User: The target is a SPOR domain-containing protein from Bacillales.

Target sequence: MNAYTVMIETTPNKASAKKRFELLKSRHIHSRIATLHLDNQTYYSVQAGPFTQRKEALTQLDAIKKLGIRHAFITRNAQ

Starting nanobody, numbered sequentially along the chain: QVQLVESGGGLVRPGGSLRLSCAASGSSIDFLLMGWYRQAPGKQRELVARIFYAGYIVYADSVKGRFTISRDNAKNAVYLQMNSLKPEDTAVYYCNALDVAPGIVTYWGQGTQVTVSS

The two are predicted to dock like this:
Amino acid sequence: MNAYTVMIETTPNKASAKKRFELLKSRHIHSRIATLHLDNQTYYSVQAGPFTQRKEALTQLDAIKKLGIRHAFITRNAQ
Amino acid sequence: QVQLVESGGGLVRPGGSLRLSCAASGSSIDFLLMGWYRQAPGKQRELVARIFYAGYIVYADSVKGRFTISRDNAKNAVYLQMNSLKPEDTAVYYCNALDVAPGIVTYWGQGTQVTVSS
């Protein structure tokens, strides 16, 4: 029911999202790109998770921030 | 629940400036995609500007170079500086917040009227 997602980047630029995804993959950090549609706008959201335990999400967040992605954060949403 | 309250609208002559403010409560704007929309009479609501988590900004083509979105996370507020205003900028301006994980949750303010006329 509850899940934790690490929000890494959200951008209308698909190439930027893909570049971020590939960086994370090269550092052995599992992520995905979610495609979001709102008001005829398309956004690409690079995310890690979902995680069922907050500790797992925090560990991943720390690793992502150490790559220089300082604005990354955890959100708690039902999935 | 996020609440958004706009202010700063008014009547202004063509070529003039206004600064809109949006005060957010209920959540930190650090975790939201903040933006401004507008709706003129008889038209659909349209995106004016969006500011993303890392500060990347998207503007509607019709306002580029004239409008600037900014935020002050310490005050939990978002702003729209509108310069070189034209009659076609006349609309109700709405503050908007998106919480995008895992599904989109959208929050709207009540709007503030901007009227540009001679």

Expert: All structures and binding outcomes here are computed predictions rather than measurements.

User: The first trial is Phe31Arg in the binder's CDR1, where the phenylalanine rests against the target's Phe73. How does it fare?

Expert: It ranks better and becomes the incumbent. Arg31 still lies against Phe73 and adds a hydrogen bond to the backbone of the target's Ile74. Arginine probably suits this spot because its long stem can cover a ring while its tip reaches a polar partner.

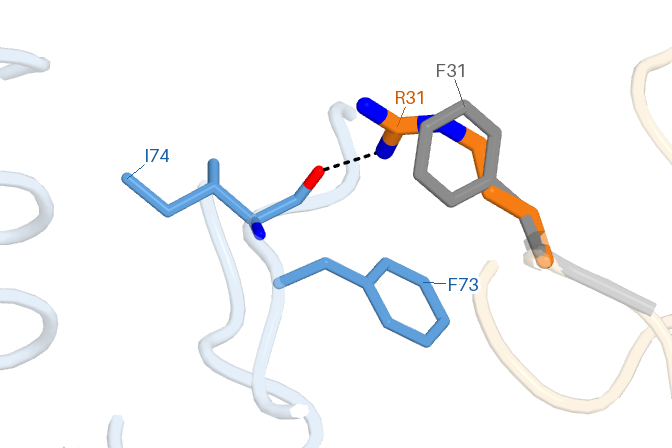
Phe31Arg beside the target's Phe73 and Ile74, with the old side chain gray, the new one orange and target residues blue. These views use one predicted model apiece and draw its polar contacts as dashes; the text follows the consensus of the predictions, so the two can differ.

User: Ala54 in CDR2 sits against the target's His71. What does Ala54Ser do?

Expert: It is predicted to boost binding greatly and is carried forward. Ser54 only grazes the target's Glu9 and His71, while the binder's Leu33 gains contact with the target's Tyr43. A small hydroxyl may suit these polar neighbors, though such light contacts hardly explain so large a gain.

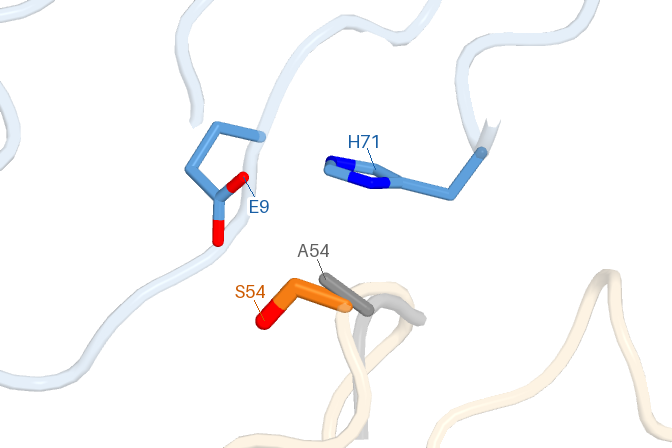
Ala54Ser with the target's Glu9 and His71.

User: And Ala101Ser in CDR3, where the alanine meets the target's Met7 and Thr75?

Expert: The ranking is essentially unchanged, so Ala101 stays. The serine loses Met7 and only brushes Thr75, and its hydroxyl finds no evident partner.

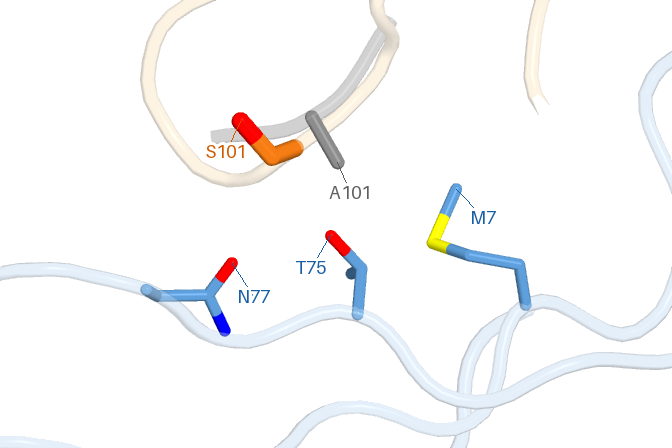
Ala101Ser with the target's Met7, Thr75 and Asn77.

User: What about Arg31Phe, Tyr53His and Ser54Gly together? On the target, Arg31 engages Phe73 and the Ile74 backbone, Tyr53 covers Thr10, His71 and Phe73, and Ser54 grazes Glu9 and His71.

Expert: The combination underperforms in silico and is dropped. Phe31 loses the backbone hydrogen bond, His53 keeps only Phe73, and Gly54 just skims His71. Reversing the earlier gain at position 31 plausibly contributes, but this trial cannot apportion the loss.

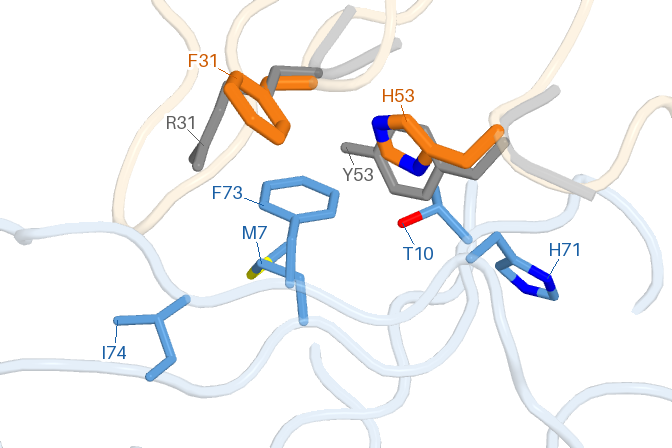
Tyr53His and Arg31Phe with the target's Met7, Thr10, His71, Phe73 and Ile74.

User: Ser54 lightly touches the target's Glu9 and His71. What happens with Ser54Phe?

Expert: This design is expected to be a much weaker binder, and serine stays. The ring lies against the target's Ile8, Glu9, Ile69 and His71, but the binder's Leu33 loses the target's Tyr43, and its Tyr53 loses His71. The added bulk seems to gain local contact by displacing other parts of the binder.

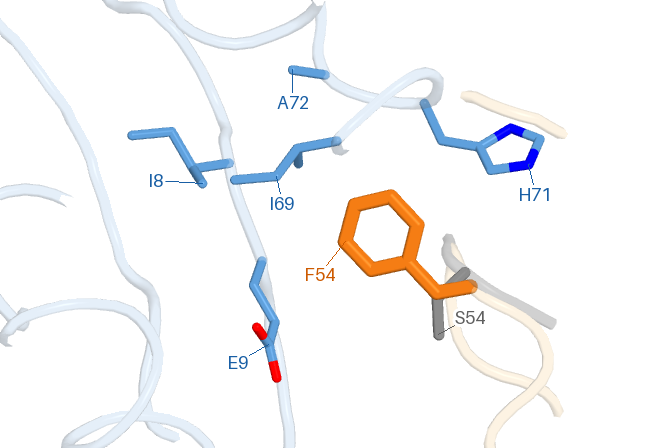
Ser54Phe with the target's Ile8, Glu9, Ile69, His71 and Ala72.

User: And Ser54Gly alone, removing the side chain that brushes those same Glu9 and His71 residues?

Expert: It ranks worse than the incumbent. Gly54 retains just a faint touch on His71, and the binder's Leu33 again loses the target's Tyr43. With alanine also behind serine, smallness alone appears insufficient, and the hydroxyl probably matters.

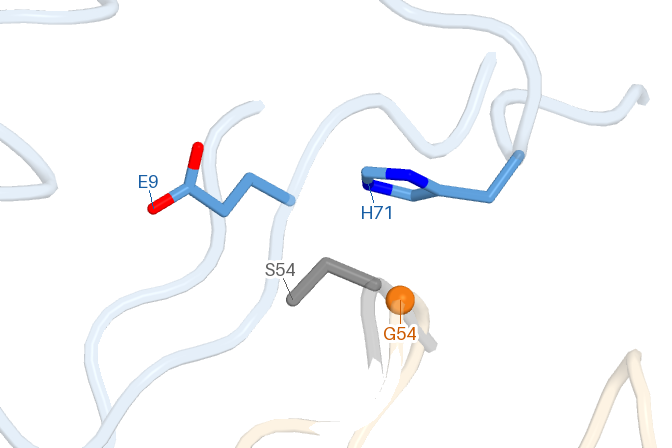
Ser54Gly with the target's Glu9 and His71.

User: Val58 in CDR2 has only a glancing contact with the target's Pro12. How does Val58Trp compare?

Expert: It ranks about level and is not adopted. Despite its size, tryptophan merely grazes the target's Gln41 instead. This position seems to lie at the rim, where extra bulk finds little to cover.

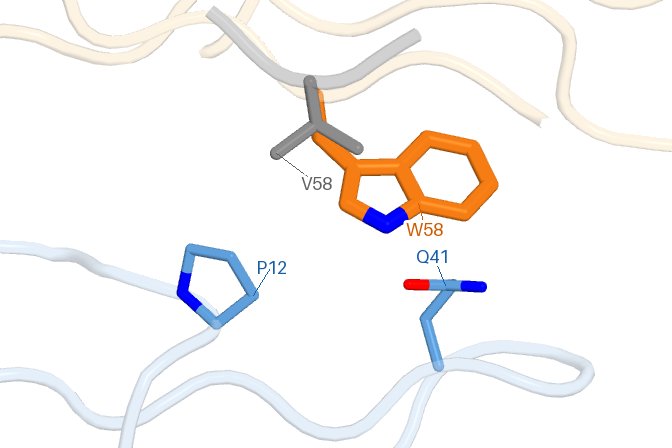
Val58Trp with the target's Pro12 and Gln41.

User: Leu98 in CDR3 nestles against the target's Leu38 and Tyr43. What about Leu98Val?

Expert: Predicted binding hardly moves, so leucine remains. The shorter valine keeps Leu38 but no longer reaches Tyr43, suggesting that this particular contact with the tyrosine is dispensable.

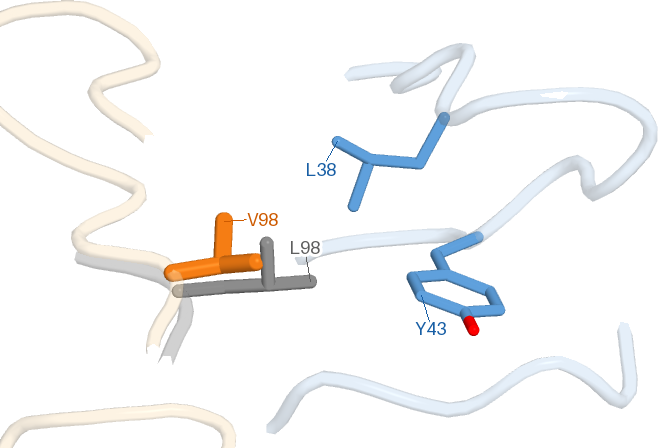
Leu98Val with the target's Leu38 and Tyr43.

User: Phe52 in CDR2 lies across the target's Thr10, Thr11, Pro12 and Tyr43. What does Phe52His do?

Expert: The substitution is predicted to diminish binding sharply and is rejected. No reliable bound arrangement emerges, so there are no new contacts to describe. Histidine is aromatic too, but smaller and more polar, and probably cannot replace a hydrophobic ring against proline and tyrosine.

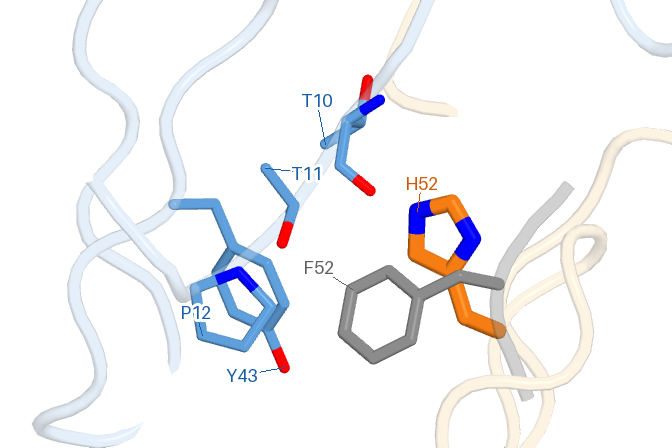
Phe52His with the target's Thr10, Thr11, Pro12 and Tyr43.

User: Next is Ser54His, replacing the serine that skims the target's Glu9 and His71. How does it rank?

Expert: Far worse, so the incumbent stands. His54 settles against His71, but the contact between the binder's Leu33 and the target's Tyr43 disappears, as with glycine and phenylalanine. Polarity apparently helps here only in a compact side chain.

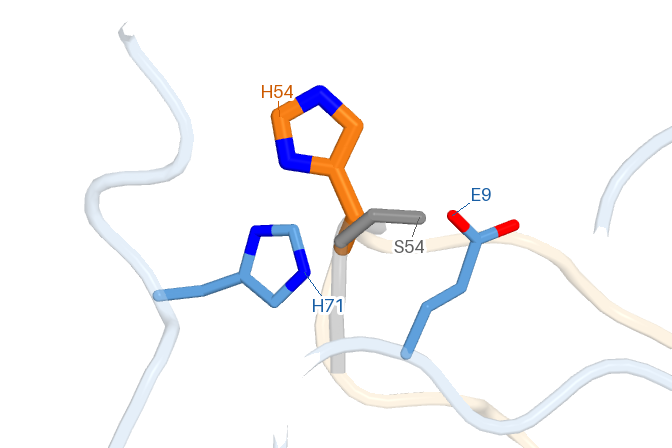
Ser54His with the target's Glu9 and His71.

User: Leu33 itself, in CDR1, contacts the target's Thr10 and Tyr43. What comes of Leu33Ser?

Expert: A weaker binder is expected, and leucine is retained. Ser33 makes no lasting contact, and the binder's Arg50 loses both its hydrogen bond and its packing with Tyr43. The binder's Tyr53 gains hydrogen bonds to the target's Thr10 and Glu9 backbone, but these apparently cannot make up for the loosened hold around Tyr43.

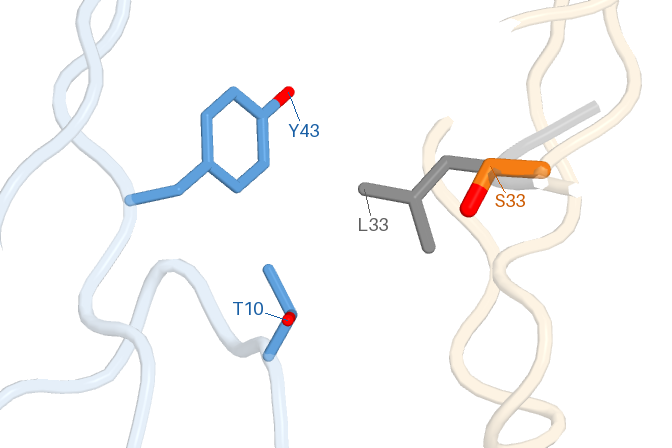
Leu33Ser with the target's Thr10 and Tyr43.

User: Consider Tyr53His, Ala101Ser and Ile104Val together. On the target, Tyr53 touches Thr10, His71 and Phe73, Ala101 touches Met7 and Thr75, and CDR3's Ile104 touches Leu36 and Leu38. What is the result?

Expert: The trio outperforms the incumbent in silico, and all three are carried forward. His53 keeps His71 and Phe73, Ser101 keeps its neighbors and adds a hydrogen bond to Thr75, and Val104 holds both leucines, although the binder's Leu98 loses Leu38. The new hydrogen bond may help, but Ala101Ser alone is neutral, so no single substitution can take the credit.

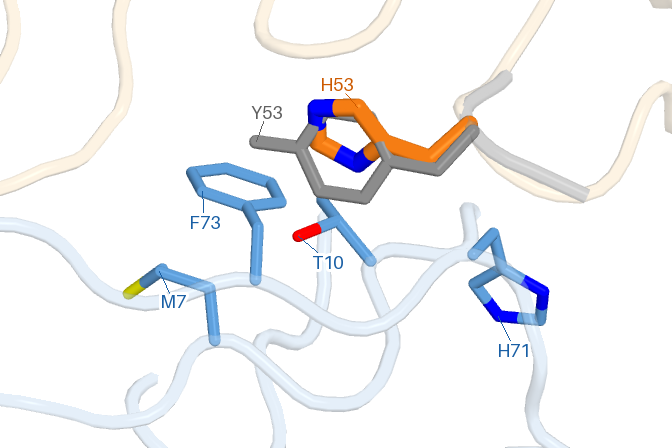
Tyr53His with the target's Met7, Thr10, His71 and Phe73.

User: How about Arg50Ile, Phe52Leu and Ser101Asn? Arg50 in CDR2 leans on and hydrogen-bonds to the target's Tyr43. Phe52 spans the target's Thr10, Thr11, Pro12 and Tyr43, while Ser101 meets its Met7 and hydrogen-bonds to its Thr75.

Expert: This set ranks far worse and is discarded. The prediction gives no trustworthy placement for the binder. Losing both the arginine and the aromatic ring beside Tyr43 is a plausible cause, consistent with Phe52His, but the individual effects cannot be separated.

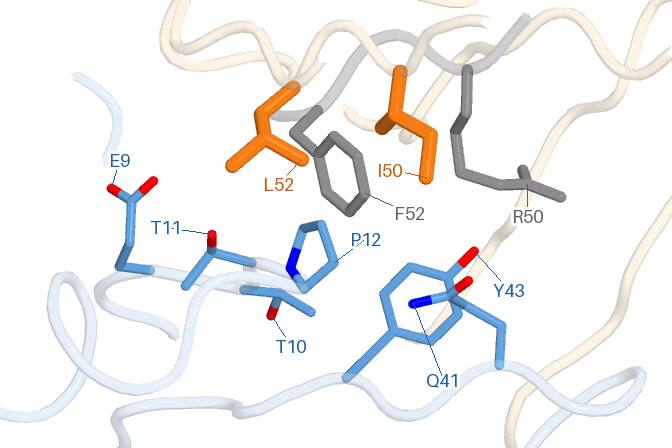
Phe52Leu and Arg50Ile with the target's Glu9, Thr10, Thr11, Pro12, Gln41 and Tyr43.

User: Pro102 in CDR3 rests on the target's Asn77. What does Pro102Gly do?

Expert: It is predicted to boost binding, giving a new incumbent. Gly102 scarcely reaches Asn77, but the binder's Leu98 regains the target's Leu38. Exchanging rigid proline for flexible glycine may let the loop settle more comfortably against the target's leucines.

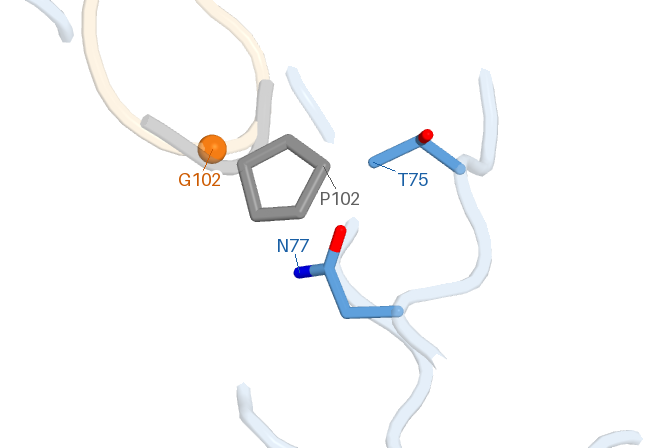
Pro102Gly with the target's Thr75 and Asn77.

User: Ile57 in CDR2 has no persistent contact with the target. How does Ile57Thr fare?

Expert: The two designs rank alike, and isoleucine stays. Threonine makes no lasting contact either, so the added polarity probably goes unnoticed at the interface.

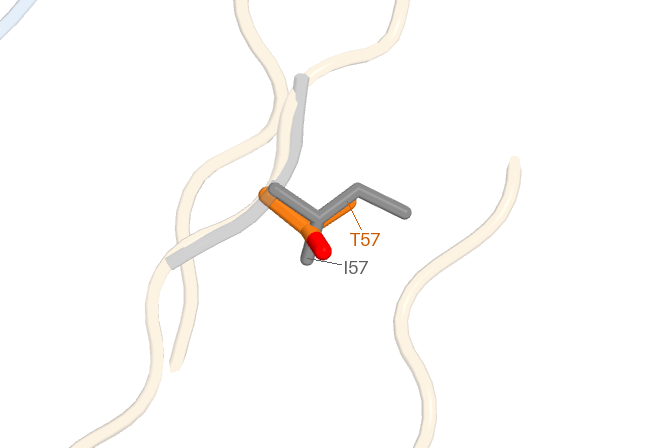
Ile57Thr, with no target residue near enough to draw.

User: And Val105Thr in CDR3, where the valine likewise lacks a stable target contact?

Expert: Expected binding is much the same, leaving the incumbent in place. Threonine resembles valine in shape, and its hydroxyl finds no steady partner on the target.

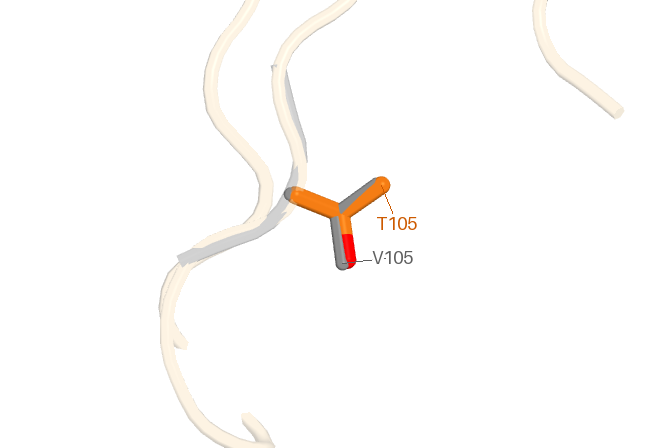
Val105Thr, with no target residue in drawing range.

User: What about Tyr56Asn, Val58Ile and Val105Thr together? Tyr56 in CDR2 lies against the target's Pro12, Val58 grazes that proline, and Val105 has no regular contact.

Expert: They make no appreciable difference in silico, and none is kept. Asn56 lets go of Pro12, Ile58 brushes the target's Pro12, Gln41 and Tyr43, and Thr105 remains unengaged. The tyrosine's contact appears expendable, although the isoleucine could be offsetting a loss.

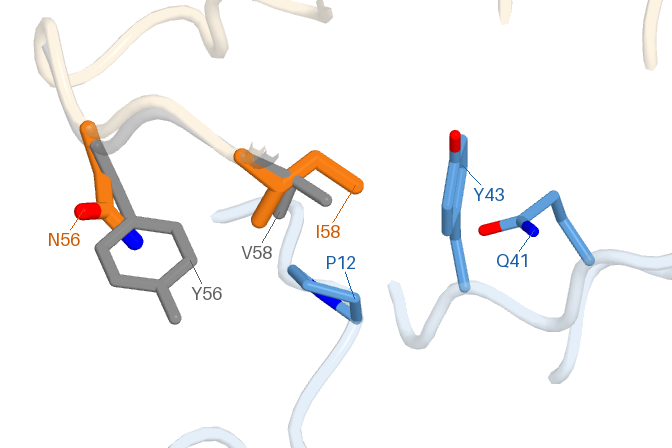
Val58Ile and Tyr56Asn with the target's Pro12, Gln41 and Tyr43.

User: What happens with Leu33Gln, at the leucine that meets the target's Thr10 and Tyr43?

Expert: It underperforms badly in silico and is set aside. Gln33 keeps Thr10 but loses Tyr43, even as the binder's Val100 and Thr106 pick up the target's Thr10 and Leu38, respectively. Both polar replacements give up Tyr43 and rank worse, which suggests that this position needs a hydrophobic side chain.

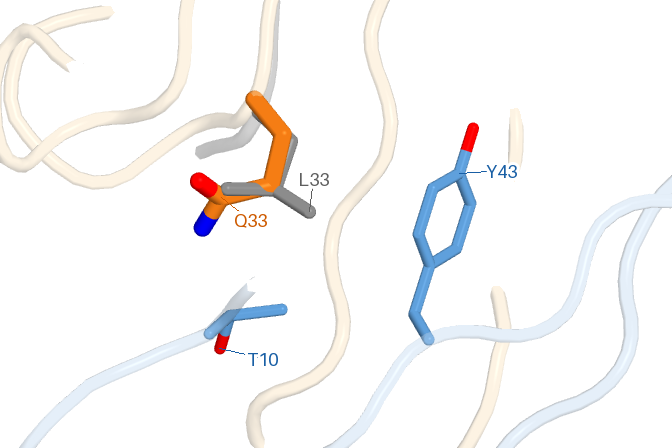
Leu33Gln with the target's Thr10 and Tyr43.

User: Which design is best overall, and what does this target want from a binder?

Expert: The best carries Phe31Arg, Tyr53His, Ala54Ser, Ala101Ser, Pro102Gly and Ile104Val. It ranks far better than the start, and its interface is predicted with confidence.

Final sequence: QVQLVESGGGLVRPGGSLRLSCAASGSSIDRLLMGWYRQAPGKQRELVARIFHSGYIVYADSVKGRFTISRDNAKNAVYLQMNSLKPEDTAVYYCNALDVSGGVVTYWGQGTQVTVSS

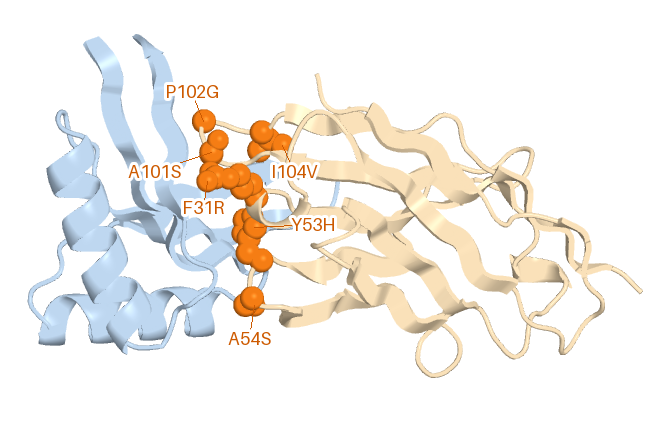
The final complex, with the target pale blue, the binder pale orange and side chains that differ from the start as orange spheres.

The predictions favor a firm hold around the target's Tyr43. The binder's Leu33 supplies a hydrophobic side chain against Thr10 and Tyr43, Phe52 lays a nonpolar ring over Thr11, Pro12 and Tyr43, and Arg50 adds a hydrogen bond to the tyrosine, though it is never tested alone.

They also favor arginine at binder position 31, reaching past the target's Phe73 to the Ile74 backbone, and a small hydroxyl at 54, where serine hydrogen-bonds to the target's Glu9 in the final model. The binder's His53 offers a ring to the target's His71 and Phe73.

In CDR3, the favored design has aliphatic residues at 98, 100 and 104 against the target's Leu36 and Leu38, with flexible glycine at 102. Its small Ser101 sits against the target's Met7 and Thr75, although the hydrogen bond there does not persist in the final model.

The substitutions tried at binder positions 56, 57, 58 and 105 make little predicted difference. The predictions argue against polar replacements for Leu33 or Phe52, and against either a bulky ring or glycine at 54, even when a substitution brings new contacts.